Biochemist: The target is a DUF7660 domain-containing protein from Actinomycetes, possibly just one domain of it: MIWHDDALNQVQNREDLARFLIDLAEQIRDGRLAIENAATVDFVDSAGRWARSMDGFFSNVIGEPVPETPDWAMVAAIFRAALVYE

The starting design is a 64-residue minibinder: PEDFVAILLRILDDSFRRFDRDDRRARRNVVQLARDVKFVARMNGSDEQKREIYRLWREIKRLA

What does the site look like?

Structural biologist: Target helices supply hydrophobic W50, F57, V61, A81 and V84, along with polar N60 and R80. Loops add H4 and the acidic D5, E36 and E86. Every structure and binding effect here is computed, not measured.

Biochemist: Binder F39, on helix 2, nestles among target H4, W50, F57, R80, A81 and V84. Tag the F39A variant: better, worse or tie.

Structural biologist: Worse, by prediction, with no reliable placement on the target. Alanine probably leaves that pocket empty.

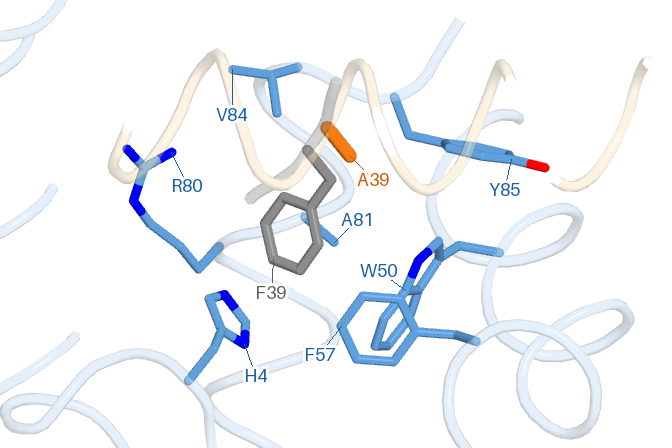
F39A, with the old side chain gray, the new one orange, and target residues including W50, F57 and A81 blue. Only one of the repeated predictions is pictured each time, with dashes for its possible hydrogen bonds; the text follows the consensus of the predictions, so the two can differ.

Biochemist: Binder V40 touches target H4, F57 and V61. What would you expect V40Y to do to binding?

Structural biologist: Weaken it, the prediction says. No convincing complex emerges, perhaps because tyrosine is too bulky here.

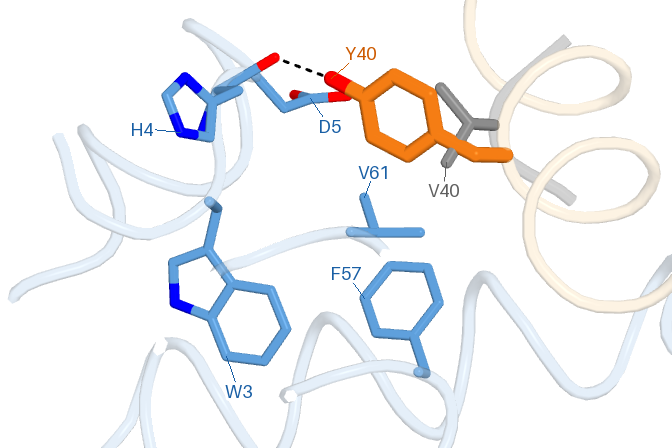
V40Y beside target H4, F57 and V61.

Biochemist: Binder D36 rests against target F57 and hydrogen-bonds to its backbone and to N60. Judge D36A: does binding drop?

Structural biologist: Yes, predicted binding drops, and the binder's position becomes uncertain. Alanine's side chain cannot hydrogen-bond, which likely matters.

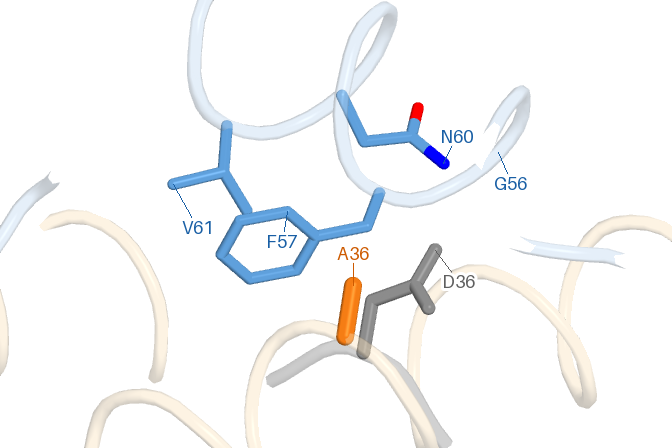
D36A beside target F57 and N60.

Biochemist: Binder N44 leans on target D5 and hydrogen-bonds to it. Is N44S an improvement?

Structural biologist: Yes, a predicted improvement, and it becomes the incumbent, the design to beat. Serine keeps the bond, while binder R42 gains a backbone hydrogen bond to target R80. The smaller residue may let the helix settle closer.

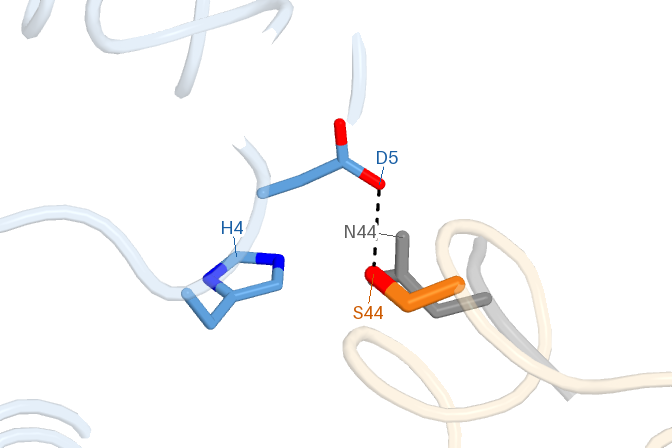
N44S beside target H4 and D5.

Biochemist: Binder L33 lies against target N60. Following L33Y, how does binding compare with the incumbent's?

Structural biologist: It is predicted to be comparable, so leucine stays. Tyrosine touches the same residue, and its ring apparently adds little.

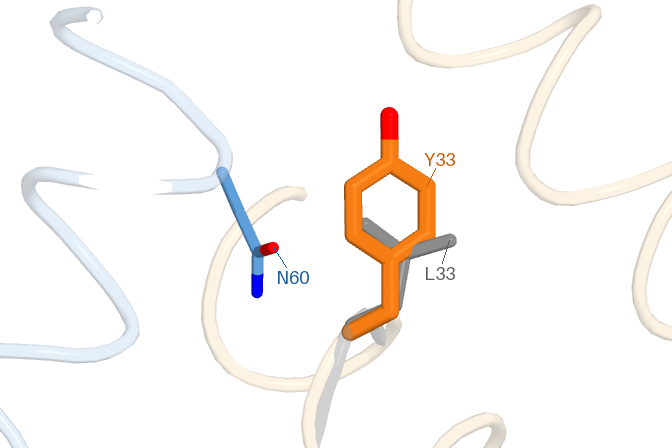
L33Y beside target N60.

Biochemist: Binder I11, on helix 1, has no consistent contact with the target. Is I11R better, worse or a tie?

Structural biologist: Better, as modelled, and it carries forward. Arginine hydrogen-bonds to both the side chain and backbone of target N60. Its length and polar tip probably give helix 1 an extra hold.

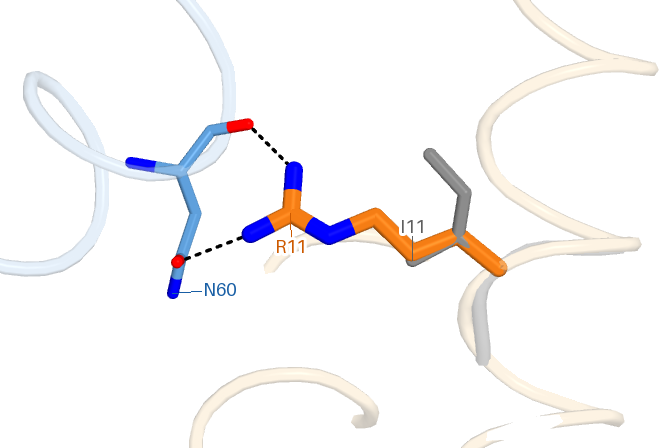
I11R beside target N60.

Biochemist: Binder K38 forms salt bridges with target E36 and E86 and hydrogen-bonds to the V84 backbone. What should K38R do to binding?

Structural biologist: The expectation is stronger binding, so the incumbent takes it on. Arginine retains those interactions and also lies against E86, whose backbone gains a hydrogen bond from binder R35. The charge is unchanged, so the broad, flat guanidinium group may simply fit better.

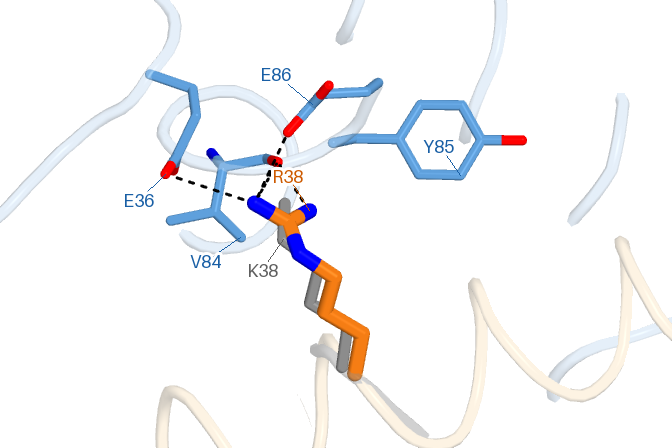
K38R beside target E36, V84 and E86.

Biochemist: Binder S44 hydrogen-bonds to target D5. Judge S44R: does binding drop?

Structural biologist: Yes, computed binding drops. Arginine trades D5 for target H4, touching it and bonding to its backbone, while binder F39, V40 and M43 all lose contact with H4. With serine also ahead of asparagine, this position seems to prefer something small.

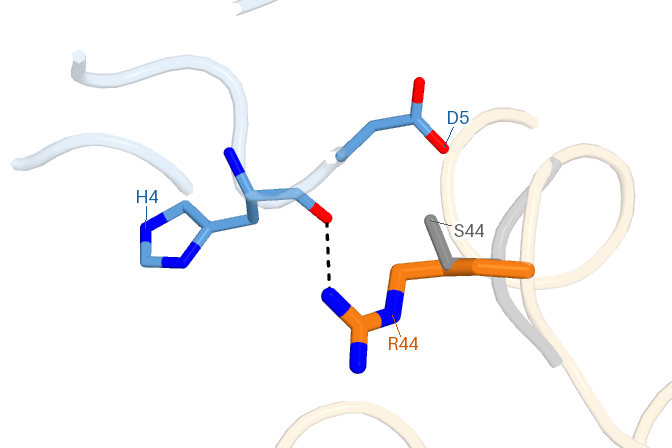
S44R beside target H4 and D5.

Biochemist: Binder V40 still meets target H4, F57 and V61. Is V40Y an improvement on the present incumbent?

Structural biologist: No, a predicted regression. Tyrosine keeps those neighbours and hydrogen-bonds to the H4 backbone, but binder F39 and M43 lose H4. Crowding would explain the result in both backgrounds.

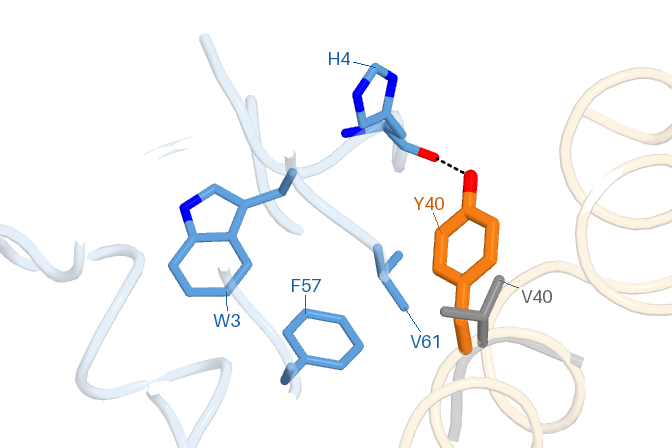
V40Y beside target W3, H4, F57 and V61.

Biochemist: Binder F39 now sits among target H4, W50, F57, R80 and A81. How does F39V compare with the incumbent?

Structural biologist: It is predicted to bind far worse. Valine touches target F57, A81 and Y85 but misses H4, W50 and R80. Like alanine, it seems too small for the pocket, however hydrophobic.

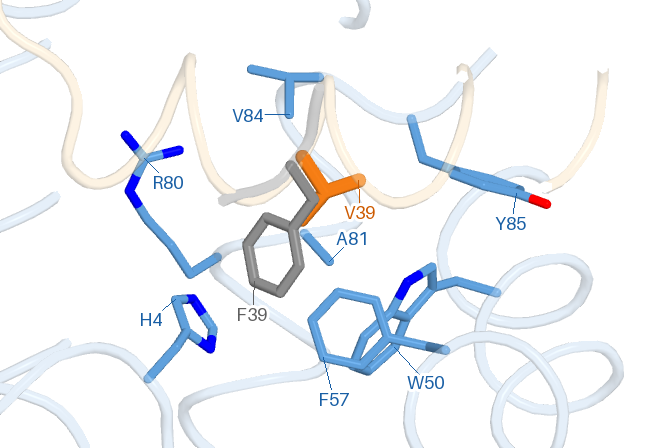
F39V beside target W50, F57, A81 and Y85.

Biochemist: Binder D36 contacts target F57 and N60, hydrogen-bonding to the latter. Tag D36T: better, worse or tie.

Structural biologist: Far worse in the prediction, with no trustworthy bound arrangement to inspect. Branched, neutral threonine may be unable to reproduce the carboxylate's bonding geometry.

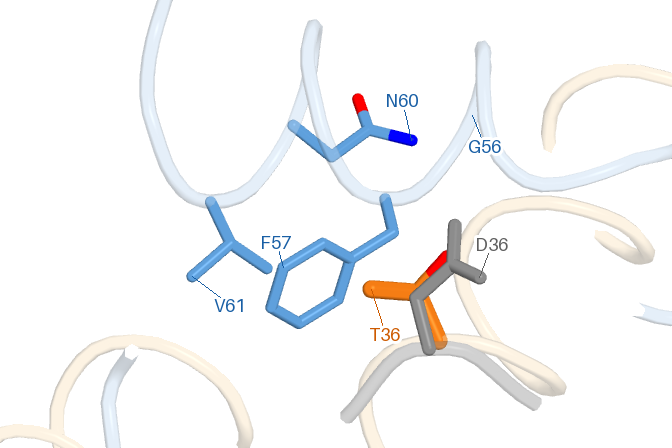
D36T beside target F57 and N60.

Biochemist: Binder R42 forms a salt bridge with target E36, touches V84, and hydrogen-bonds to the A34 backbone and, through its own backbone, to R80. What do you expect R42Y to do?

Structural biologist: Weaken binding, according to the model. Tyrosine keeps V84 and R80, and touches and hydrogen-bonds to E36. That probably fails to repay the lost salt bridge and A34 bond.

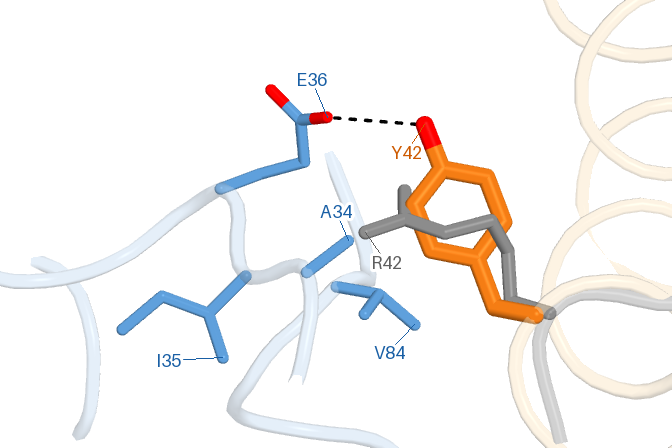
R42Y beside target A34, E36 and V84.

Biochemist: Binder M43 tucks between target H4, D5, L8 and R80. Judge M43E: does binding drop?

Structural biologist: Yes, it is predicted to drop. Glutamate gains a salt bridge with R80 and a hydrogen bond to H4, but loses target L8 and puts negative charge near D5. The bonds from binder R42 to R80 and binder S44 to D5 also go. Repulsion and lost nonpolar packing likely outweigh the gains.

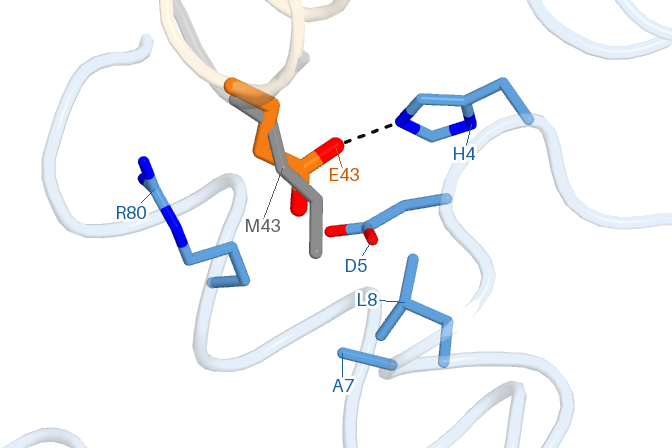
M43E beside target H4, D5, L8 and R80.

Biochemist: The binder's own L8, on helix 1, only grazes target N60 and V61. Is L8E an improvement?

Structural biologist: No, a computed regression. Glutamate is just as peripheral, yet binder R11 loses a hydrogen bond to target N60, binder D36 loses its packing there, and binder M43 leaves target H4. The effect looks indirect; this residue's own contacts don't explain it.

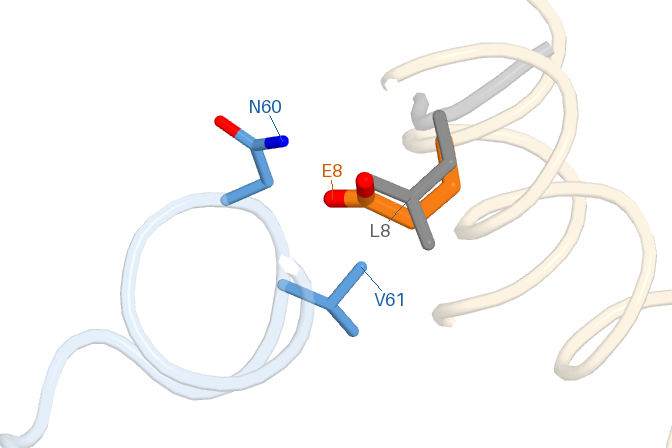
L8E beside target N60 and V61.

Biochemist: Back at binder D36, with its contact to target F57 and bond to N60, how does D36N compare with the incumbent?

Structural biologist: Predicted binding is far worse. Asparagine keeps only F57, and hydrogen bonds vanish between binder R11 and target N60, and between binder R35 and the target's E86 backbone. Since the size hardly changes, and alanine and threonine also lose, the carboxylate itself seems to matter.

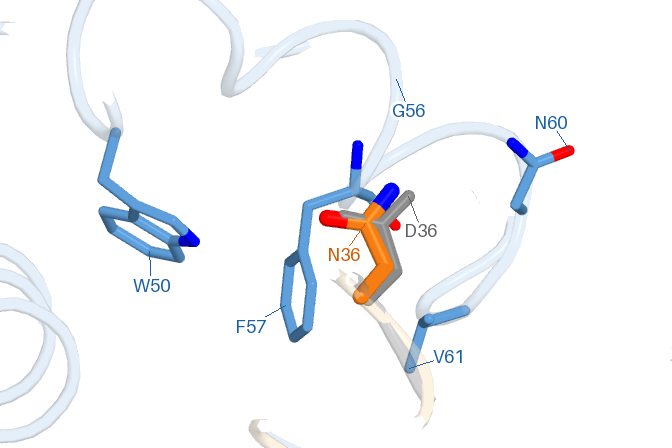
D36N beside target F57 and N60.

Biochemist: Binder M43 remains against target H4, D5, L8 and R80. Tag M43K: better, worse or tie.

Structural biologist: Far worse, as computed. Lysine forms a salt bridge with D5 but gives up methionine's packing. Binder F39 loses H4, and binder R42 and S44 again lose their bonds to R80 and D5. With either charge faring badly, this niche probably prefers a nonpolar chain.

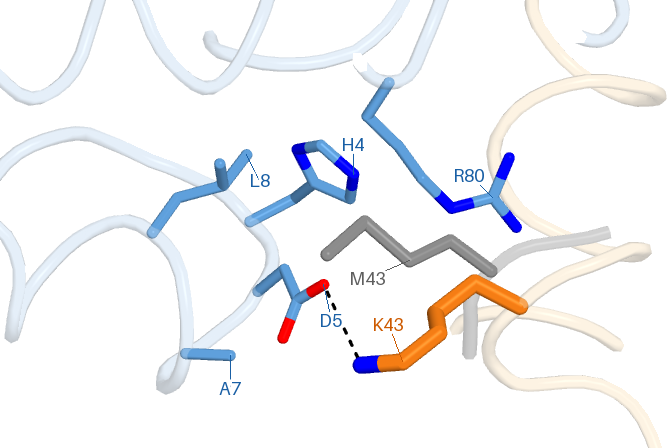
M43K beside target H4, D5, L8 and R80.

Biochemist: Which variant ranks best overall?

Structural biologist: The one combining N44S, I11R and K38R. It has a confidently modelled interface and is predicted to bind far better than the start: PEDFVAILLRRLDDSFRRFDRDDRRARRNVVQLARDVRFVARMSGSDEQKREIYRLWREIKRLA

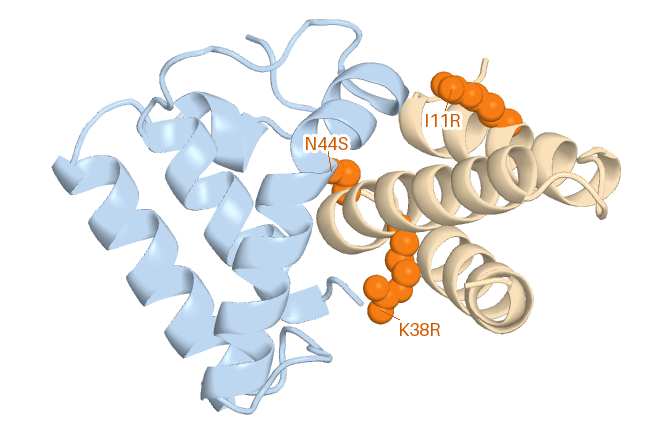
The final complex, with the target pale blue, the binder pale orange, and the side chains that differ from the start as orange spheres.

Biochemist: So what does this target want from a binder?

Structural biologist: The predictions favor a nonpolar core on binder helix 2: a large aromatic at 39 against target W50 and F57, compact valine at 40, and flexible, uncharged methionine at 43. Around it, they favor aspartate at 36 and arginine at 11 bonding to target N60, arginines at 38 and 42 facing the target's acidic E36 and E86 patch, and a small hydrogen-bonding residue at 44 beside target D5. Binder position 33 accepts leucine or tyrosine.

They disfavor shrinking 39, adding bulk at 40 or 44, placing either charge at 43, tyrosine at 42, glutamate at 8, and replacing the carboxylate at 36, even with its amide. A new hydrogen bond or salt bridge looks like a poor trade when it costs packing in the core.